# Mutating a nanobody at its interface with a VOC domain

The target is a VOC domain-containing protein from Paenibacillus wynnii: MLRVATVEIPVTDLDESISWYSKYLGTTILTKTNHTAMLTCSTTNSPGNPTLYLVETSDNERLSFRSSHTGITHSVIDFYVPDLESFHAFLAENGVQVSPLHLFPDTKGLGGFGFSDSSGNSFGATNIVHS

The starting binder is a nanobody of 120 residues: EVQLVESGGGLVQPGGSLRLSCTTSTSGFRILITGWYRQAPGKQRELVASIFNDGSTNYADSMKGRFTISRDNARNTVFLEMNNLTTEDTAVYYCNAAGFDEDGYFKSYWGQGTQVTVSS

In silico complex, binder last:
């Protein structure tokens, strides 16, 4: 079965972004070159979790897109976060740009929020499991 | 698993100082940030200060140089040095540790709290 092995992420400053991802997403470095870094969120080598591949670039394109139907900007990657409320508070209290925490009615606390990295990539966080 | 042991609270006169300690022990958990929060009677819990594992710190605006957070990596202990205390600093102080477990999930753990009372 195909699985997502790696997500590639454009960044403005590699060393700054390695520090940002370590600080807010808890990543560690698997490999690093002068202009790229392969990061992991897991210390147990969980085979189903994709790696994050930071690619330093002077280009201005970042991970997001706008729906032409709704005008809404969408994240390309949503992270699964079971303790969504604590993660939202952690990011907000420490100066990360976050959207309001949105909880769906009648789901007993399922929902999500958006946040941005230091390079302007847009991400989602959700406690919804789509298996 | 995370265990947090807070100490250093007590009774102090206005203008006095206290040093709070939060010692952590972990199994399968990477702490990214340790913070001190406080809750006065009838008020919401509020951030006082936090320290990341890289040593960077964050302070609530109202704590302007009176409080200092620091870490001793060898003893897995985070300290809050509180100086020039006033009666408005009377609260239960809580240690919080947050980070990621072995599966990469964000988790947050609270201590039981330690009472700080500033009164003459």
């Amino acid at each position: 079965m195909l699985r997502v092995a790696t997500v590639e992420i454009p960044v403005t400053d590699l060393d700054e972004s390695i520090s940002w991802y370590s600080k807010y997403l808890g990543t560690t470095i698997l490999t690093k070159t002068n202009h790229t870094a392969m990061l992991t969120c897991s210390t147990t080598n969980s085979p189903g979790n994709p790696t994050l591949y930071l690619v330093e670039t002077s280009d201005n394109e970042r991970l997001s897109f706008r729906s032409s139907h709704t005008g809404i900007t969408h994240s390309v990657i949503d992270f699964y976060v079971p303790d969504l409320e604590s993660f939202h508070a952690f990011l907000a209290e420490n100066g990360v740009q976050v959207s309001p925490l949105h909880l769906f009615p009648d789901t007993k606390g399922l929902g999500g929020f958006g946040f941005s990295d230091s390079s302007g990539n847009s991400f989602g966080a959700t406690n919804i499991v789509h298996s | 698993e995370v265990q947090l042991v807070e100490s250093g609270g007590g009774l102090v006169q206005p203008g006095g100082s206290l040093r709070l300690s939060c010692t952590t022990s972990t199994s399968g958990f990477r702490i990214l940030i340790t913070g001190w929060y406080r809750q006065a009677p009838g008020k919401q819990r509020e951030l006082v200060a936090s320290i990341f594992n890289d040593g960077s710190t964050n302070y609530a605006d109202s704590m302007k140089g009176r409080f200092t957070i620091s870490r001793d990596n060898a003893r897995n202990t985070v300290f809050l040095e509180m100086n020039n205390l006033t009666t408005e600093d009377t609260a239960v102080y809580y240690c919080n540790a947050a980070g990621f477990d072995e599966d990469g999930y964000f988790k947050s753990y609270w201590g039981q709290g330690t009472q700080v009372t500033v009164s003459s």

Numbering is sequential along each chain, not by an antibody scheme. All structures, and all verdicts on whether a mutation helps, harms or preserves binding, come from computation rather than measurement.

The site spans two helical stretches of the target, around Lys23–Leu25 and Ser86–Asn94, and nearby loops. In CDR3, binder Phe100 lies against target Leu25 and Gly26, Tyr105 against Tyr80 and Pro82, and Phe106 against Ser86, Phe87 and Phe90. In CDR2, Phe52 bridges both helical stretches and Ser56 hydrogen-bonds to target Lys23. In CDR1, Arg30 and Leu32 meet target Gly26, and Ile33 meets Phe90.

Each variant is built on, and compared with, the best design so far, called the working design.

## The polar side chains of CDR3

The predicted affinity class for Ser108→Ala is essentially unaltered. Serine and alanine both only graze target Asp83 and Ser86, so the hydroxyl seems to contribute little. The working design keeps serine.

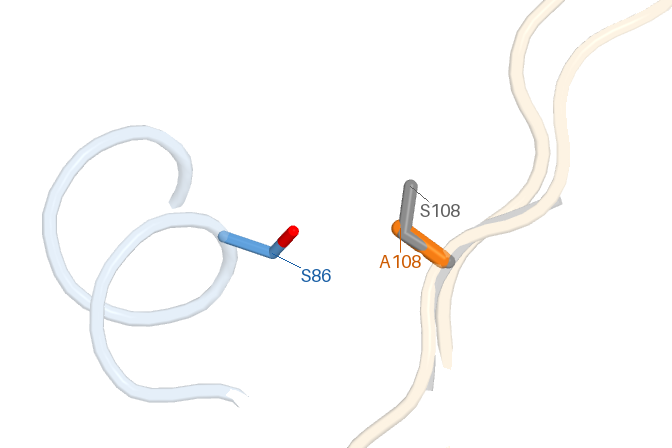
Ser108→Ala beside target Ser86, with the old side chain in gray, the new one in orange and target residues in blue. Throughout, dashed lines are the polar contacts of just the one model drawn; the description keeps to bonds found in a majority of the models.

Asp103→Ser is predicted to bind more weakly than the working design. The aspartate brushes target Ser42, Ser46 and Asn49, whereas serine makes no consistent contact. Binder Leu32 gains packing against target Lys23, but this does not compensate. The shorter side chain may simply fail to reach the loop.

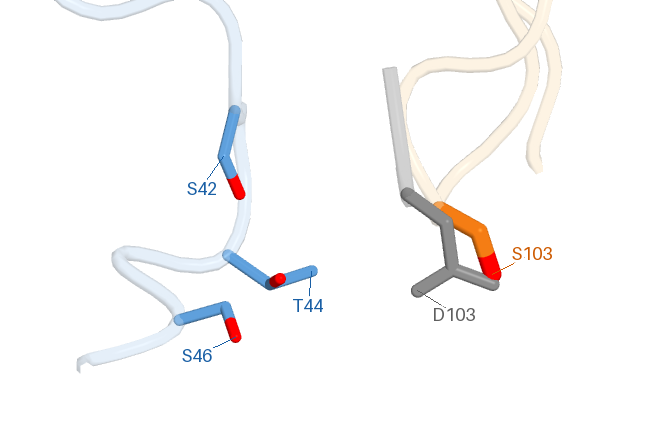
Asp103→Ser with target Ser42, Thr44 and Ser46.

With Glu102→Leu, the predicted affinity slips. Both side chains make only glancing contact with target Ser42, Thr43 and Thr44, so the contacts do not explain the loss. A hydrophobic group may be poorly suited to this hydroxyl-rich loop.

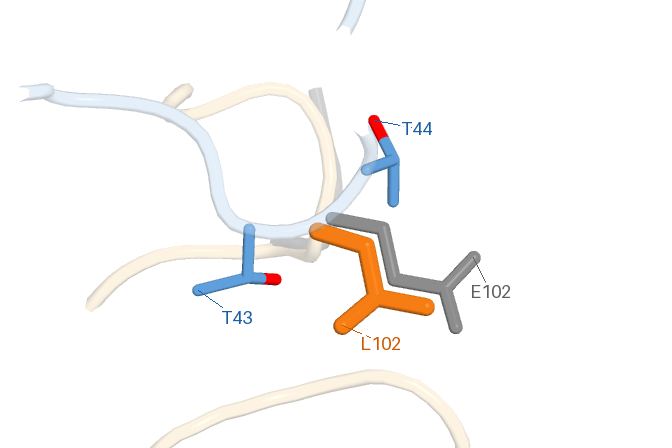
Glu102→Leu with target Thr43 and Thr44.

## The CDR3 phenylalanines and CDR2 position 56

For Phe106→Pro, predicted affinity is severely compromised. The ring that lies against target Ser86, Phe87 and Phe90 is gone, and no reliable binding mode emerges. Proline offers little surface to those aromatic residues and may also distort CDR3.

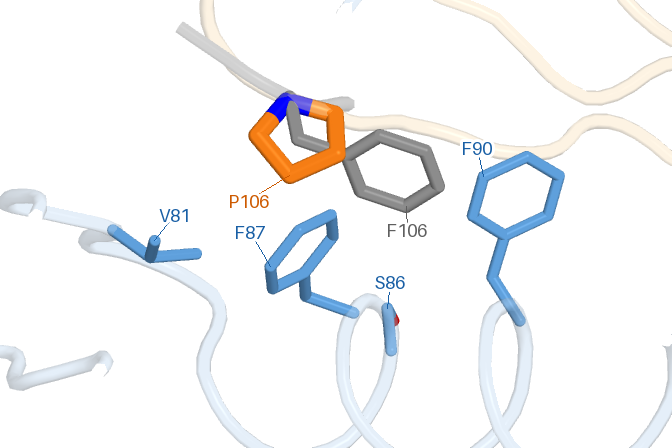
Phe106→Pro with target Val81, Ser86, Phe87 and Phe90.

Phe106→Gly/Ser108→His comes out far weaker than the working design in the prediction. The complex cannot be modelled with confidence. Glycine removes the aromatic packing while histidine adds bulk near target Asp83 and Ser86, and this variant alone cannot separate the two effects.

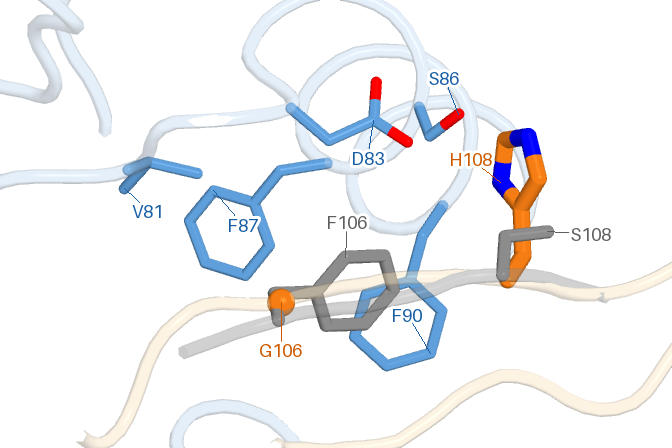
Phe106→Gly/Ser108→His, overlaid on the earlier design's pose, with target Val81, Asp83, Ser86, Phe87 and Phe90.

When Ser56→Tyr/Phe106→Arg is introduced, computed affinity falls steeply. Again the nanobody has no dependable placement. One mutation replaces the small hydrogen-bond partner of target Lys23 with a large ring, and the other brings a charge to a largely hydrophobic patch. Either could be responsible.

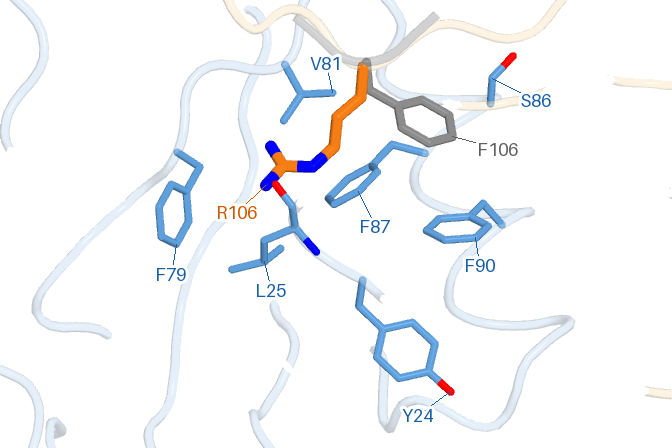
Phe106→Arg from the double variant, overlaid on the earlier design's pose, with target Tyr24, Leu25, Phe79, Val81, Ser86, Phe87 and Phe90.

Phe100→His drops to a much lower predicted affinity class. Phenylalanine covers target Leu25 and Gly26, while the histidine variant yields no trustworthy complex. A smaller, polar ring is probably a poor substitute on this nonpolar surface.

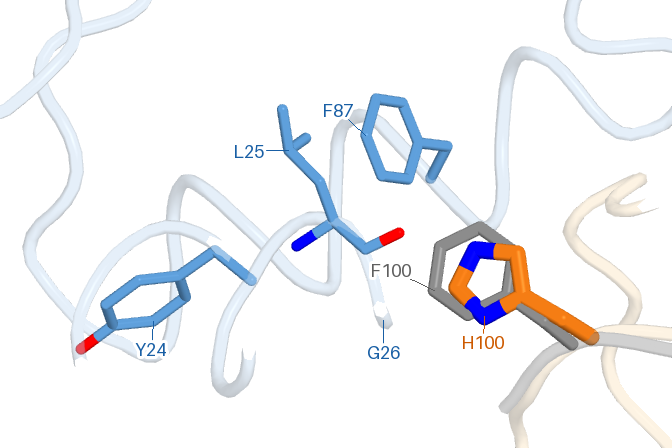
Phe100→His with target Tyr24, Leu25, Gly26 and Phe87.

Against the working design, Ser56→Trp is predicted to be far weaker. The hydroxyl that bonds to target Lys23 is removed, and the binding mode becomes uncertain. The indole may also be too large for this spot.

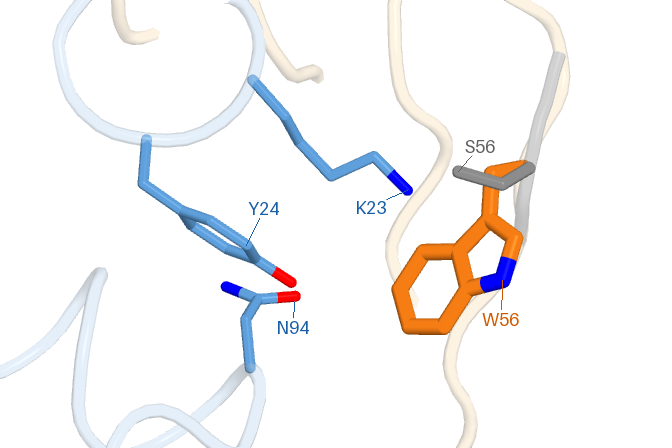
Ser56→Trp with target Lys23, Tyr24 and Asn94.

With Phe106→Gly alone, modelled affinity drops sharply. No side chain remains to meet target Ser86, Phe87 and Phe90, and no convincing complex forms. This mutation is therefore enough to account for the earlier result with His108.

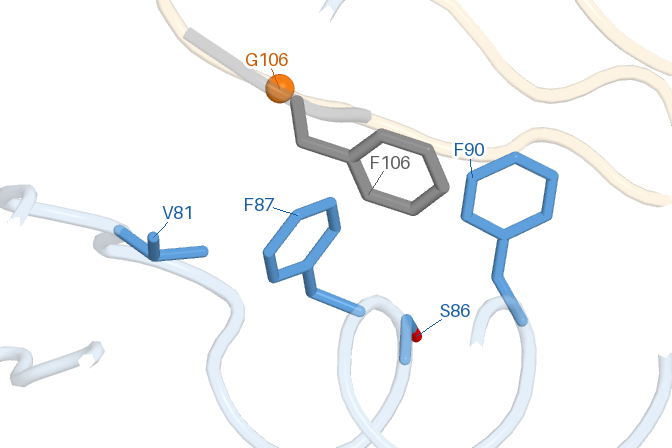
Phe106→Gly, overlaid on the earlier design's pose, with target Val81, Ser86, Phe87 and Phe90.

Predicted affinity for Ser56→Arg is also heavily compromised. The model again fails to settle on a pose. Arginine puts a positive charge where serine bonds to target Lys23, but neutral tryptophan fares similarly, so excess size or the lost hydroxyl is the likelier common cause.

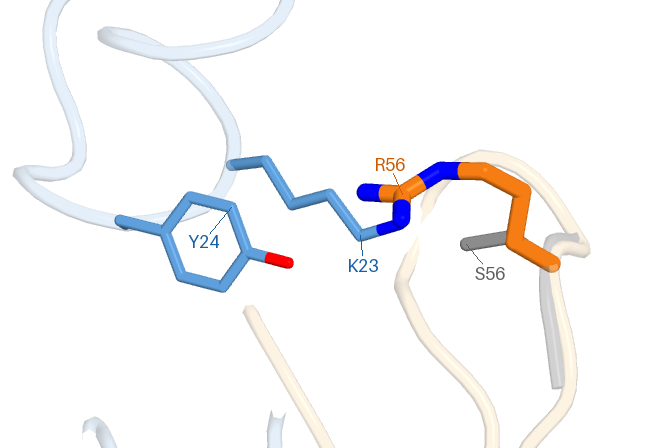
Ser56→Arg, overlaid on the earlier design's pose, with target Lys23 and Tyr24.

Phe106→Leu is weaker than the working design by prediction, though less drastically than proline or glycine. Leucine still meets target Ser86 and Phe90 but loses Phe87. The interface also shifts: binder Ile33 and Phe52 leave target Phe90, and framework Tyr37 loses its hydrogen bond to Glu93. New contacts, from binder Leu32 to Phe90 and binder Asn53 to Ser22, do not make up for this. Hydrophobic bulk seems to preserve a pose, with the full ring fitting better. The working design is still the starting sequence.

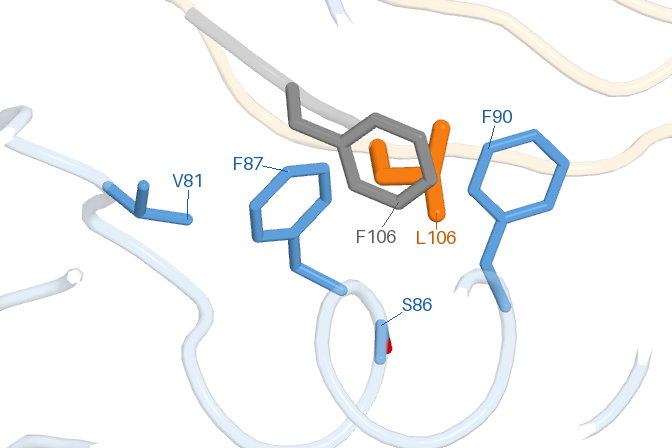
Phe106→Leu with target Val81, Ser86, Phe87 and Phe90.

## CDR1 and its neighbors around target Phe90

With Ile33→Arg, the predicted affinity climbs. Arginine keeps the contact with target Phe90, and binder Ala98 now meets that ring too. A long side chain can plausibly lay its aliphatic stem on Phe90 while extending its polar tip toward Glu93 and Asn94. Arg33 enters the working design.

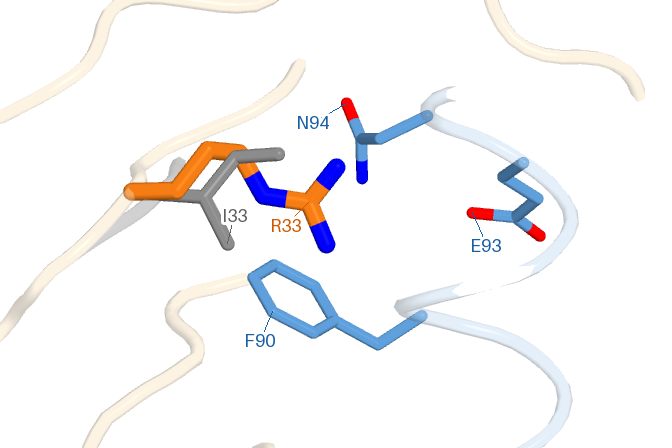
Ile33→Arg with target Phe90, Glu93 and Asn94.

Arg33→Lys leaves the predicted affinity class about where it is. Lysine also rests on target Phe90 and forms a salt bridge with Glu93, yet brings no clear advantage. Either long, basic side chain appears to serve, and arginine stays.

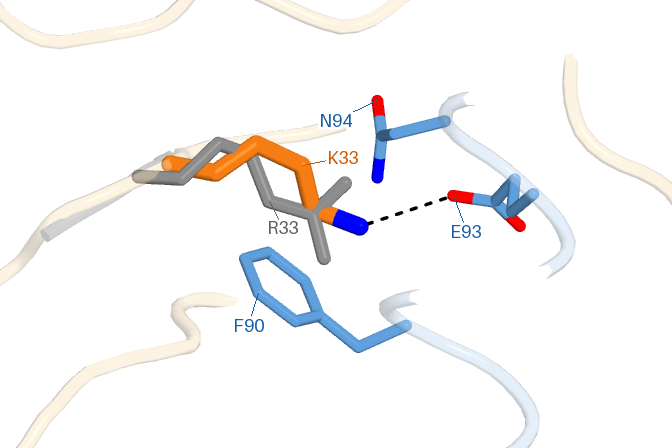
Arg33→Lys with target Phe90, Glu93 and Asn94.

Ser50→Tyr, in CDR2, is computed to be weaker than the working design. Serine hardly reaches target Asn94, whereas tyrosine lies against it and hydrogen-bonds to both it and the Glu93 backbone. These contacts do not explain the loss, and they show that a richer interface need not rank higher. Serine is retained.

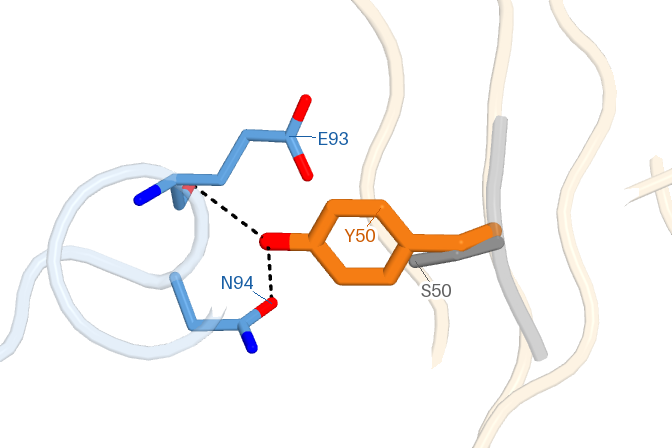
Ser50→Tyr with target Glu93 and Asn94.

Once Leu32→Thr is made, modelled affinity rises. Leucine lies against target Gly26, while threonine contacts Lys23 and Phe90 and hydrogen-bonds to the Lys23 backbone. Binder Phe100 also gains target Tyr24, and binder Glu102 forms a backbone-to-backbone hydrogen bond with target Thr43. The smaller residue may let both CDR1 and CDR3 seat more closely. Thr32 joins Arg33 in the working design.

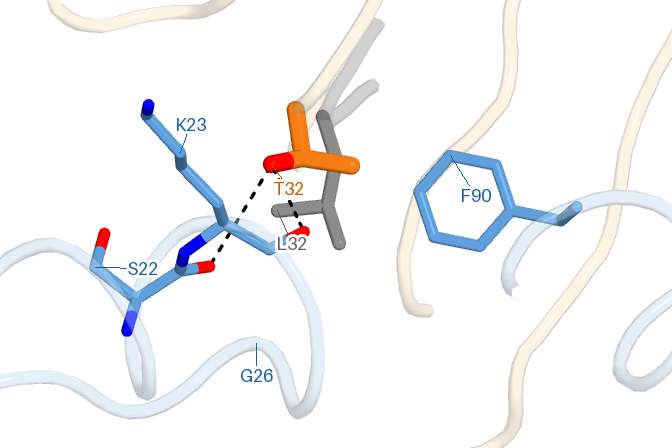
Leu32→Thr with target Ser22, Lys23, Gly26 and Phe90.

For Arg30→Asn, the predicted affinity class is roughly unchanged. Arginine bonds to the backbone of target Gly26 and leans on Thr43, while asparagine merely skims Gly26. Binder Phe100 picks up target Phe87, which may offset the loss, or the arginine contacts may matter little. Arg30 remains.

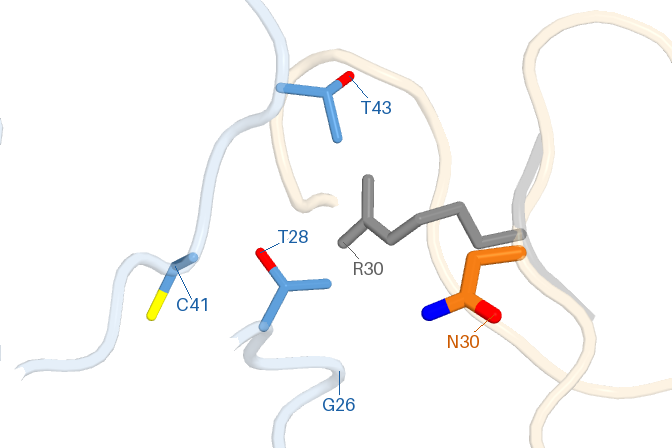
Arg30→Asn with target Gly26, Thr28, Cys41 and Thr43.

Asn53→Leu/Phe106→Tyr trails the working design in predicted binding. Position 53 has no lasting target contact before or after, and tyrosine keeps phenylalanine's partners, target Ser86, Phe87 and Phe90. However, binder Thr32 loses its bond to the Lys23 backbone and binder Ala98 leaves Phe90. Neither mutation can be singled out, and neither is kept.

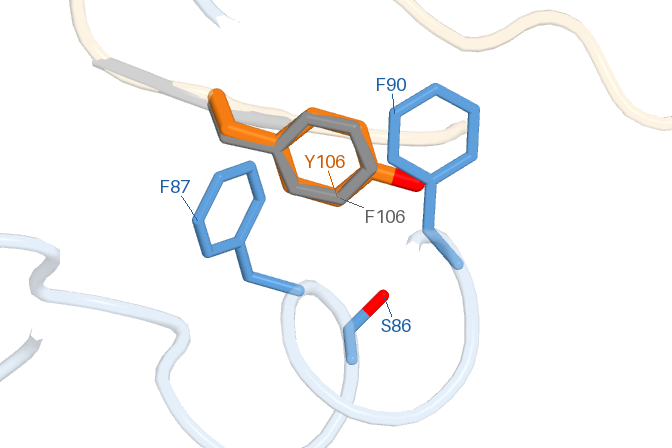
Phe106→Tyr from the double variant, with target Ser86, Phe87 and Phe90.

With Arg33→Trp/Asp103→Asn, the predicted affinity increases. In the working design, Arg33 rests on target Phe90 and forms a salt bridge with Glu93. Tryptophan gives up that bridge but covers both Phe90 and Asn94, and hydrogen-bonds to Asn94. Asn103, similar in size to aspartate, still brushes target Cys41, Ser42 and Thr44, and now Asn49 too. Framework Leu47 gains contact with target Glu93, while the binder's Thr32 bond to Lys23, Ala98 contact with Phe90 and Phe100 contact with Tyr24 disappear. The broad indole is a plausible source of the gain, but neither mutation is tested alone. Both are kept.

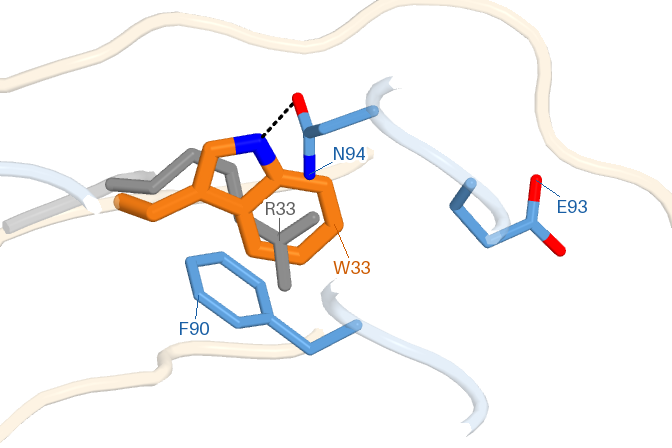
Arg33→Trp from the double variant, with target Phe90, Glu93 and Asn94.

## The interface as a whole

This last variant is the best design overall. It carries Leu32→Thr/Ile33→Trp/Asp103→Asn relative to the start, has a confidently modelled interface, and is predicted to bind far better than the starting nanobody.

Its sequence is: EVQLVESGGGLVQPGGSLRLSCTTSTSGFRITWTGWYRQAPGKQRELVASIFNDGSTNYADSMKGRFTISRDNARNTVFLEMNNLTTEDTAVYYCNAAGFDENGYFKSYWGQGTQVTVSS

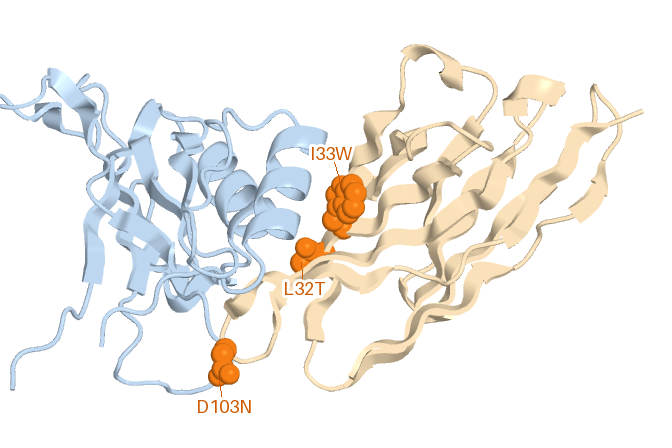
The final complex, with the target in pale blue, the binder in pale orange and the side chains that differ from the start as orange spheres.

The predictions favor a binder that covers this target's nonpolar patches with aromatic rings: Phe106 on target Ser86, Phe87 and Phe90, and Phe100 on target Leu25 and Gly26. Binder Phe52 and Tyr105 supply further ring contacts, though neither is varied. Position 33 does best with a long or broad side chain that lies on target Phe90 and offers a polar group toward Glu93 or Asn94. Near target Lys23, small hydroxyl-bearing residues are preferred, threonine at 32 and serine at 56, with binder Asp54 adding a salt bridge in the final model. Beside the target loop around Ser42–Thr44, the favored residues are polar, Glu102 and Asp or Asn at 103, while positions 30 and 108 tolerate the single substitutions tried.

The predictions argue against giving up the ring at 106, making the ring at 100 polar, adding bulk at 50 or 56, placing leucine at 102, or shortening 103 to serine.